# Designing a minibinder against a Bosea DUF2384 protein

The target is a DUF2384 domain-containing protein from Bosea, possibly a single domain of it.

Target sequence: MTEKFRHRSVVKNLSPEEAGQVILSIIEPRFASADVAYAWFRSEPLTGLSGRSALQLIAEGRAEAFLEYVEAIDAGVYA

Its site combines helix residues, including Arg30, Trp40, Tyr69, Ile73, Asp74 and Val77, with loop residues such as Phe31, Ala32, Glu44 and Thr47. The binder is a helical protein of 68 residues.

Starting binder: SKKMKKLLKKTKRNAKWIIALFIHKLKAIEEDFEKGEISEEEAKRQIKHAIETAESLLKNLLEYVKEN

Predicted complex (target, then binder):
Amino acid sequence: MTEKFRHRSVVKNLSPEEAGQVILSIIEPRFASADVAYAWFRSEPLTGLSGRSALQLIAEGRAEAFLEYVEAIDAGVYA
Amino acid sequence: SKKMKKLLKKTKRNAKWIIALFIHKLKAIEEDFEKGEISEEEAKRQIKHAIETAESLLKNLLEYVKEN
């Protein structure tokens, strides 16, 4: 999973909607179910990112910033 | 059994990520507060919310375990 984020180009040239769909599918395994992942993705404010949700951040064209956020958390899993 | 091994692997992966997310949020809140970017009141609100999110995600994981 973490190796996917080293290729942040995965969402390069995608529309915000397309990037959101791809990114949601990438993060889903970290959650109990797809529905839980979507609820978090849509509504959970990202601390330190002005309270934006993942969906909001991606809609603003900042999908790569969100992937960096997830990568930081992933790194903490192995610390 | 193979099914139990898969359940344990998923449960560990999800729990580790939930805890890492929680700790990450607390670190970010601490940094924002110490930089003066958020008030004491706002920091408390964000800490409360971070705890509530961790509880919710763990509850969802519990429900998954009950059903599998």
């Amino acid at each position: 999973m973490t190796e996917k984020f080293r290729h942040r180009s995965v969402v390069k040239n995608l529309s915000p909607e397309e990037a959101g769909q791809v990114i949601l599918s990438i993060i889903e395994p970290r959650f109990a179910s797809a529905d839980v992942a979507y609820a978090w993705f849509r509504s959970e404010p990202l601390t330190g990112l002005s309270g934006r949700s993942a969906l909001q951040l991606i809609a603003e064209g900042r999908a790569e910033a969100f992937l960096e956020y997830v990568e930081a958390i992933d790194a903490g899993v192995y610390a | 059994s193979k099914k139990m091994k898969k359940l344990l692997k998923k449960t560990k992966r999800n729990a580790k990520w939930i805890i890492a997310l929680f700790i990450h949020k607390l670190k970010a809140i601490e940094e924002d507060f110490e930089k003066g970017e958020i008030s004491e009141e706002e920091a408390k609100r964000q800490i409360k919310h971070a705890i509530e999110t961790a509880e919710s995600l763990l509850k969802n994981l519990l429900e998954y375990v009950k059903e599998n």

All structures and binding effects here come from computation, not measurement. Each variant makes one substitution in the template, the best binder so far, and is carried forward only where stated.

## Lys25 to Gln

Binder Lys25 forms a salt bridge with target Glu44, hydrogen-bonds to the Pro45 backbone and touches Thr47. How does glutamine compare?

Result: The variant ranks higher and becomes the template. Gln25 hydrogen-bonds to Glu44, against which binder His49 now packs. A neutral polar partner appears sufficient, though its advantage over a salt bridge is unclear.

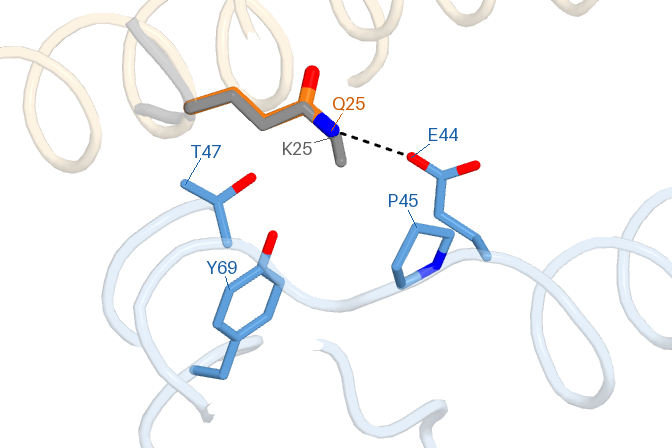
Lys25 (gray, old) to Gln (orange, new), with target Glu44, Pro45, Thr47 and Tyr69 (blue). In every panel, a dashed line is a polar contact in that particular model; the text counts only contacts that most of the models share.

## Thr53 to Glu

On the second helix, Thr53 touches and hydrogen-bonds to target Glu44. What does glutamate do here?

Result: It is far inferior by the score. Glu53 hydrogen-bonds to target Trp40 but puts a negative charge beside Glu44, and repulsion probably outweighs the new bond.

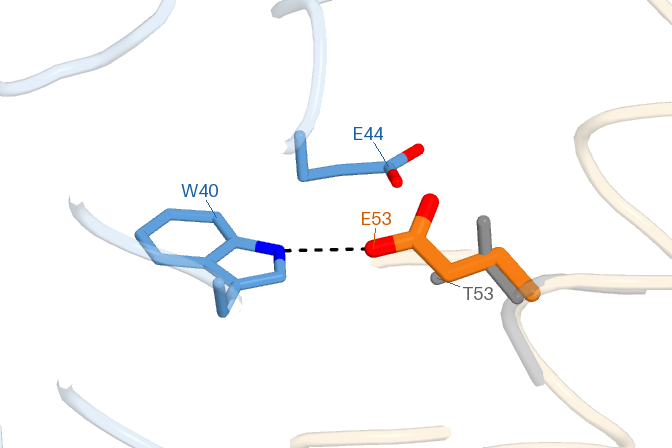
Thr53 to Glu, with target Trp40 and Glu44.

## Ala20 to Leu

On the first helix, Ala20 rests against target Val77. How does leucine fare?

Result: It ranks lower. Leu20 reaches target Ile73 and Asp74, while binder Trp17 loses its hydrogen bond to Asp74. The added bulk may disturb the neighboring tryptophan.

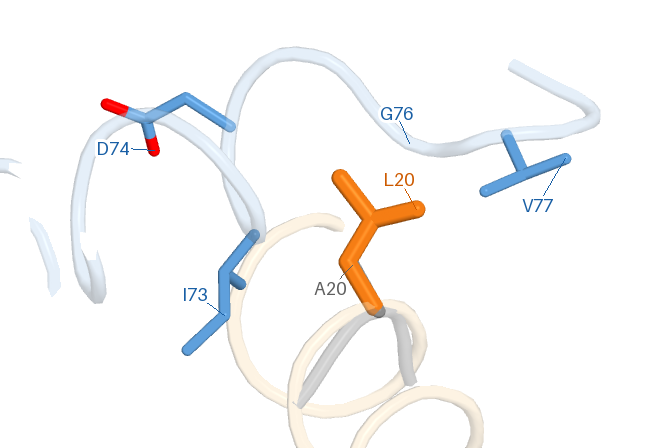
Ala20 to Leu, with target Ile73, Asp74, Gly76 and Val77.

## Leu21 to His

Binder Leu21 lies against target Trp40, Tyr69 and Ile73. What happens with a polar ring?

Result: The ranking is about the same. His21 keeps Trp40 and Ile73 but not Tyr69, suggesting that its ring supplies enough of leucine's packing.

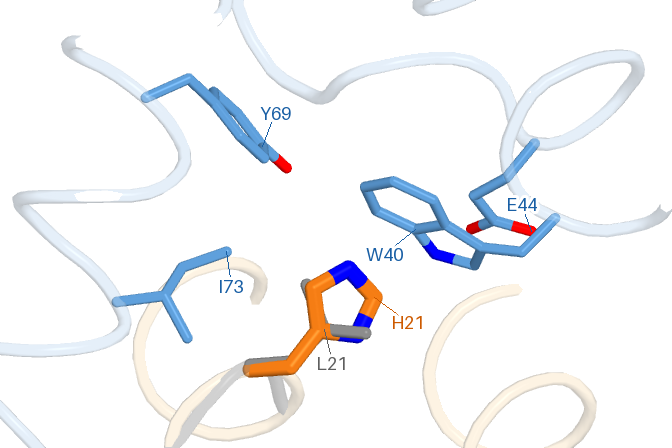
Leu21 to His, with target Trp40, Glu44, Tyr69 and Ile73.

## Ala20 to Met

Binder Ala20 meets target Val77 with just a methyl group. How does flexible methionine compare?

Result: It is predicted to destabilize the complex. Met20 touches target Ile73 and makes a backbone hydrogen bond with Tyr78, but binder Trp17 again loses its bond to target Asp74. Crowding could explain both substitutions here.

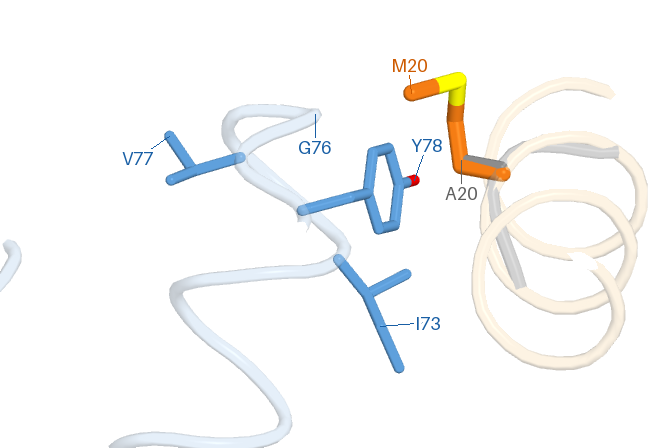
Ala20 to Met, with target Ile73, Gly76, Val77 and Tyr78.

## Ala28 to Asn

Late in the first helix, Ala28 touches target Thr47. What follows from adding an amide?

Result: The variant is superior by the score and becomes the template. Asn28 hydrogen-bonds to both the backbone and side chain of Thr47 and also contacts target Gly48. Pairing with this loop's polar groups likely explains the gain.

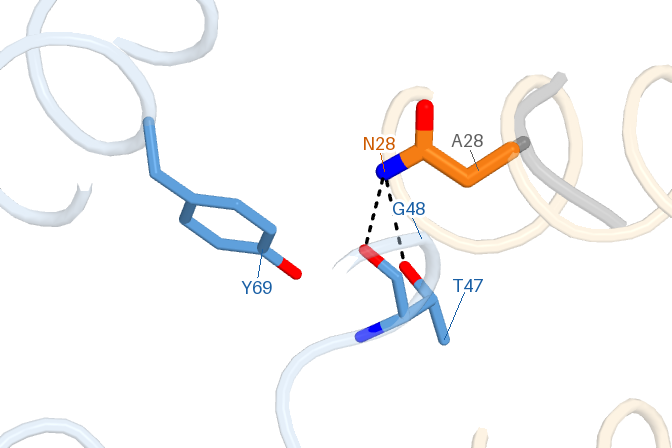
Ala28 to Asn, with target Thr47, Gly48 and Tyr69.

## Gln46 to Lys

Gln46, on the second helix, only grazes target Thr47. Does lysine change anything?

Result: It ranks lower. Lys46 makes no lasting target contact, so the contacts leave this loss unexplained.

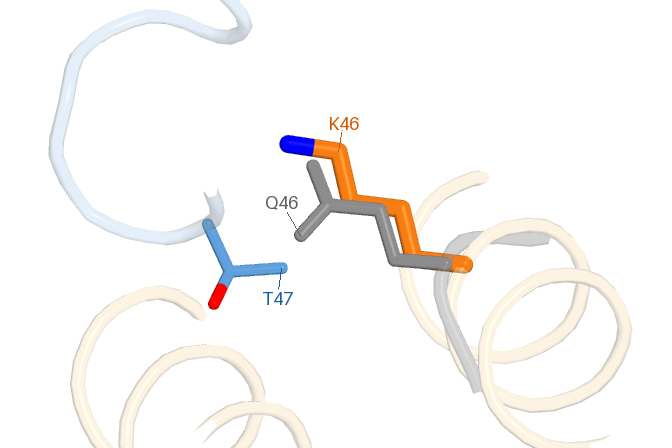
Gln46 to Lys, with target Thr47.

## Lys9 to Arg

Lys9, on the first helix, has no consistent partner on the target. How does arginine do?

Result: It is roughly level by the score. Arg9 also finds no steady partner, and keeping the charge probably leaves this surface much as it was.

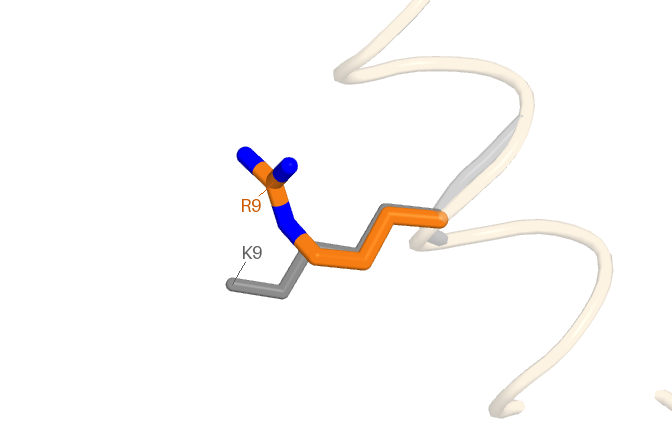
Lys9 to Arg, with no target residue near enough to draw.

## Lys16 to Ser

Binder Lys16 leans on target Val77. What does a short, polar serine do?

Result: The ranking hardly moves. Ser16 only brushes Val77, suggesting that lysine's contact is dispensable.

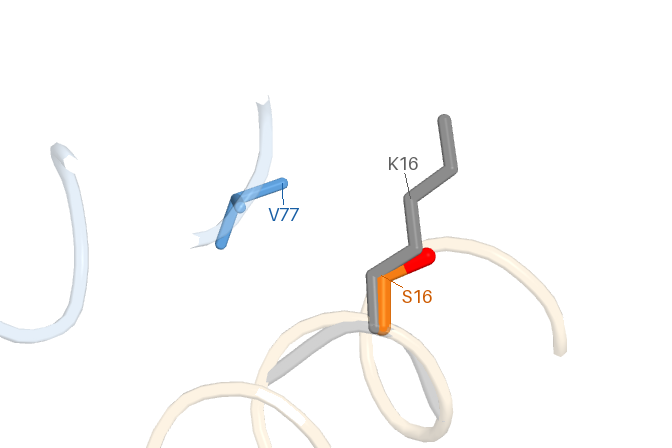
Lys16 to Ser, with target Val77.

## Asn60 to Gln

Binder Asn60 contacts target Val36. Does a longer amide matter?

Result: Predicted stability is essentially unchanged. Gln60 keeps the contact, so either length seems to fit.

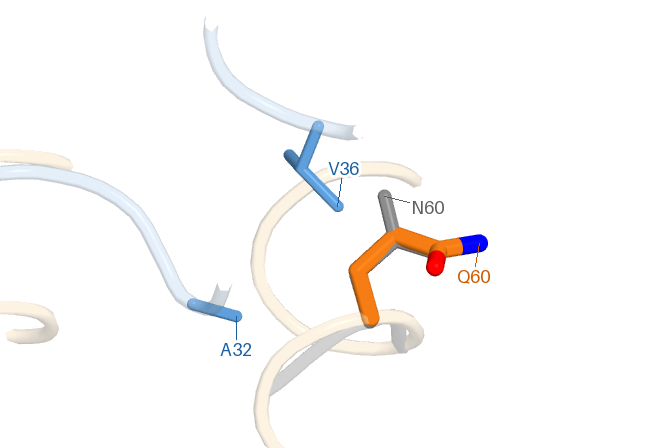
Asn60 to Gln, with target Ala32 and Val36.

## Leu61 to Tyr

Late in the second helix, Leu61 skims target Ala32. How does tyrosine fare?

Result: It is inferior by the score. Tyr61 packs against Ala32, but binder Lys10 loses its hold there and binder Asn14 no longer packs against target Phe31. The ring may displace these neighbors.

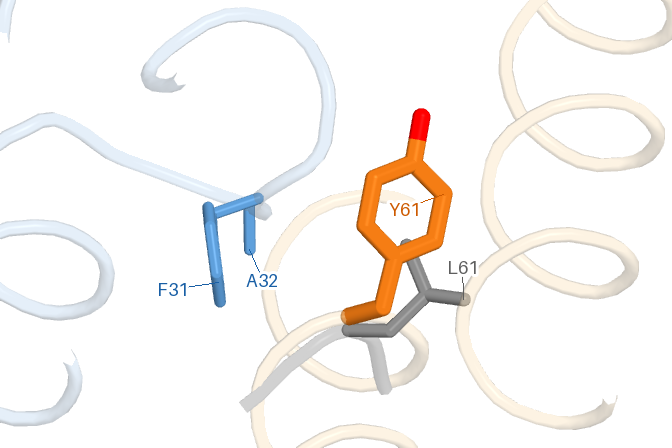
Leu61 to Tyr, with target Phe31 and Ala32.

## Leu61 to Lys

Binder Leu61 still makes only glancing contact with target Ala32. What about lysine?

Result: This too ranks lower. Lys61 has no steady target partner, and binder Lys10 and Asn14 lose the same contacts. Leucine may help position the binder's helices in a way that neither replacement matches.

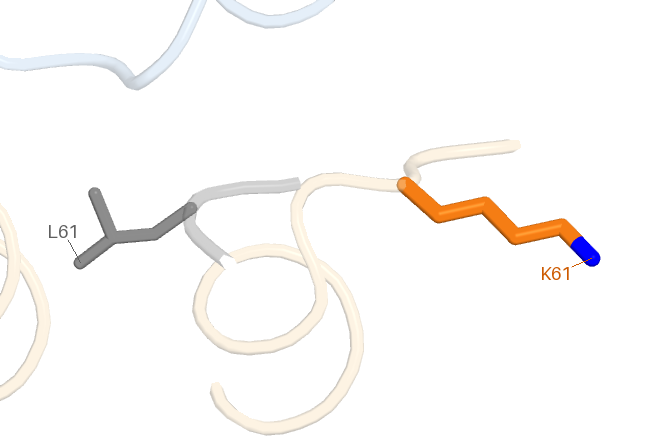
Leu61 to Lys, with the old binder overlaid on the new pose and no target residue near enough to draw.

## Trp17 to Val

Binder Trp17 lies among target Arg30, Phe31, Val70, Ile73 and Asp74. How does a compact hydrophobic residue compare?

Result: Valine ranks far lower. The variant cannot be placed reliably on the target, so its contacts are unknown. Valine is presumably too small to span the surface that the indole ring covers.

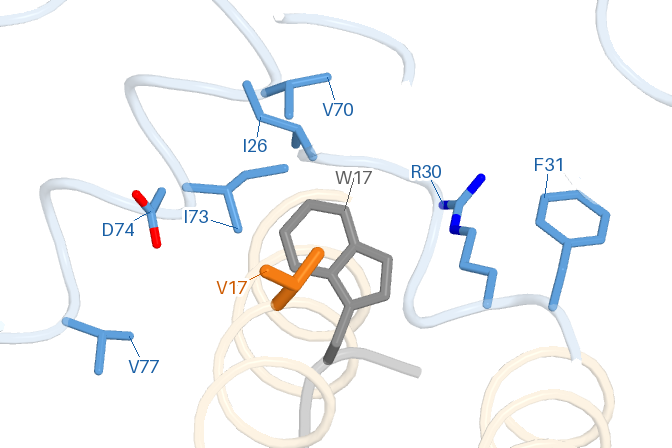
Trp17 to Val, with target Ile26, Arg30, Phe31, Val70, Ile73, Asp74 and Val77.

## Gln25 to Leu

Binder Gln25 hydrogen-bonds to target Glu44 and touches Thr47. What does a nonpolar side chain do?

Result: Leucine is predicted to destabilize the complex. Leu25 touches Thr47 and makes a backbone hydrogen bond with it, but loses the bond to Glu44. That carboxylate probably favors a hydrogen-bond donor.

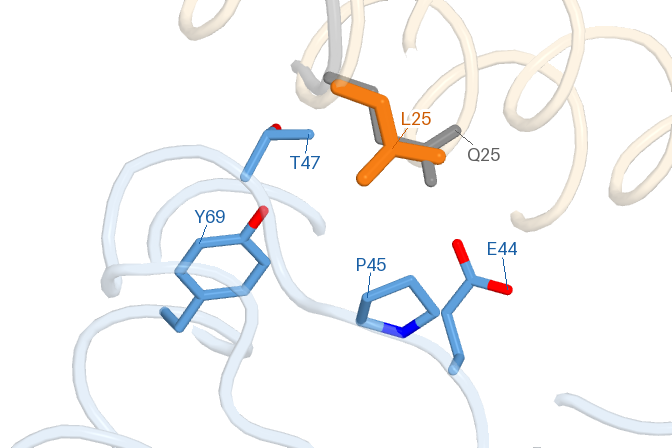
Gln25 to Leu, with target Glu44, Pro45, Thr47 and Tyr69.

## Leu57 to Met

Binder Leu57 sits against target Phe31. How does methionine fare?

Result: It ranks lower. Met57 touches target Trp40 as well as Phe31, but binder Asn14 loses hydrogen bonds to the target backbone at Pro29 and Ala32. The longer side chain may shift the local fit.

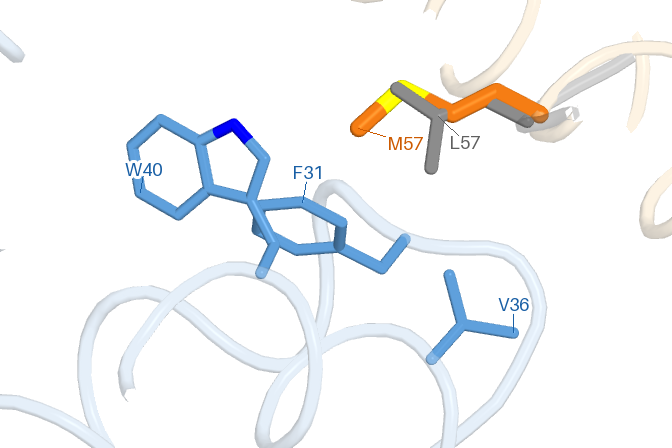
Leu57 to Met, with target Phe31, Val36 and Trp40.

## Lys16 to Ala

The template's Lys16 contacts target Val77. What happens with alanine?

Result: It is predicted to stabilize the complex and is carried forward. Ala16 scarcely reaches Val77, while binder Gln25 gains a backbone hydrogen bond with target Thr47. Since serine brings no gain, alanine's stronger helix preference may matter more than removing lysine.

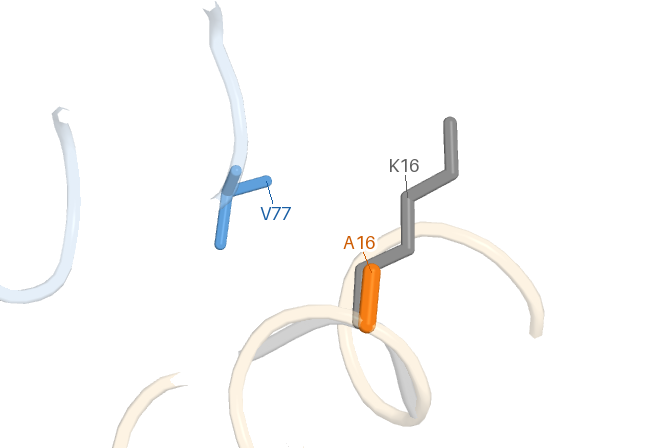
Lys16 to Ala, with target Val77.

## Tyr64 to Val

Near the binder's end, Tyr64 lightly touches target Ala32. How does valine compare?

Result: The two rank about equally. Val64 packs against Ala32 while binder Lys10 and Asn14 lose packing on that loop, possibly an even trade.

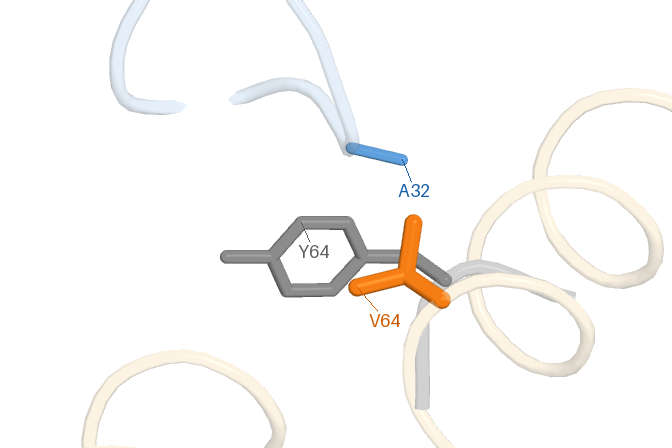
Tyr64 to Val, with target Ala32.

## His24 to Trp

Binder His24 rests on target Tyr69 and Ile73. What does a larger ring do?

Result: It is far inferior by the score. Trp24 adds target Ala72 to these contacts, but binder Trp17 loses its packing with target Trp40 and Val77 and its bond to Asp74. The bulk likely disrupts the fit around Trp17.

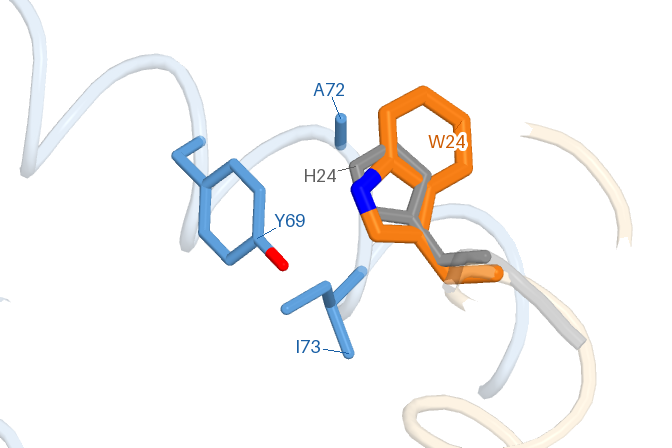
His24 to Trp, with target Tyr69, Ala72 and Ile73.

## What this target wants from a binder

The best design combines Lys25 to Gln, Ala28 to Asn and Lys16 to Ala. It ranks far higher than the start, with a confidently predicted interface.

Final binder: SKKMKKLLKKTKRNAAWIIALFIHQLKNIEEDFEKGEISEEEAKRQIKHAIETAESLLKNLLEYVKEN

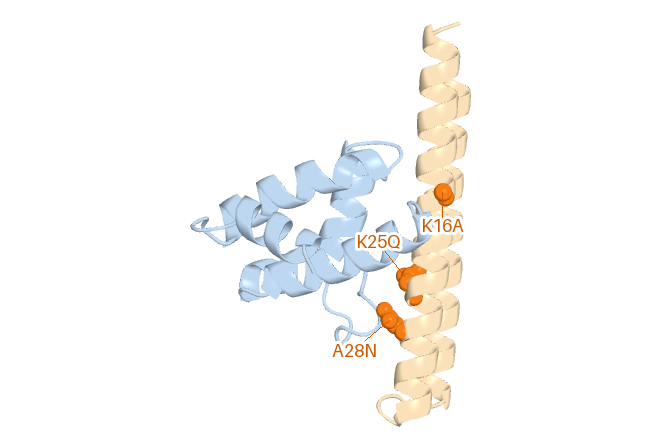
The final complex, with the target pale blue, the binder pale orange and substituted side chains as orange spheres.

The predictions favor an interface built around binder Trp17, which covers target Arg30, Phe31, Trp40, Ile73 and Val77 and hydrogen-bonds to Asp74. Around it, they favor alanine at 16 and 20, leucine or histidine at 21, histidine at 24, and leucine at 57 and 61.

At the target's Glu44 to Gly48 loop, they favor polar partners: binder Gln25, His49 and Thr53 for Glu44, and binder Asn28 for Thr47. Binder positions 9, 60 and 64 tolerate the substitutions tried.

The predictions most strongly disfavor valine at 17, tryptophan at 24 and a negative charge at 53. They also disfavor bulk at 20, leucine at 25 and lysine at 46. A larger side chain can add contacts and still rank lower, so its effect on neighboring residues deserves as much attention as its own fit.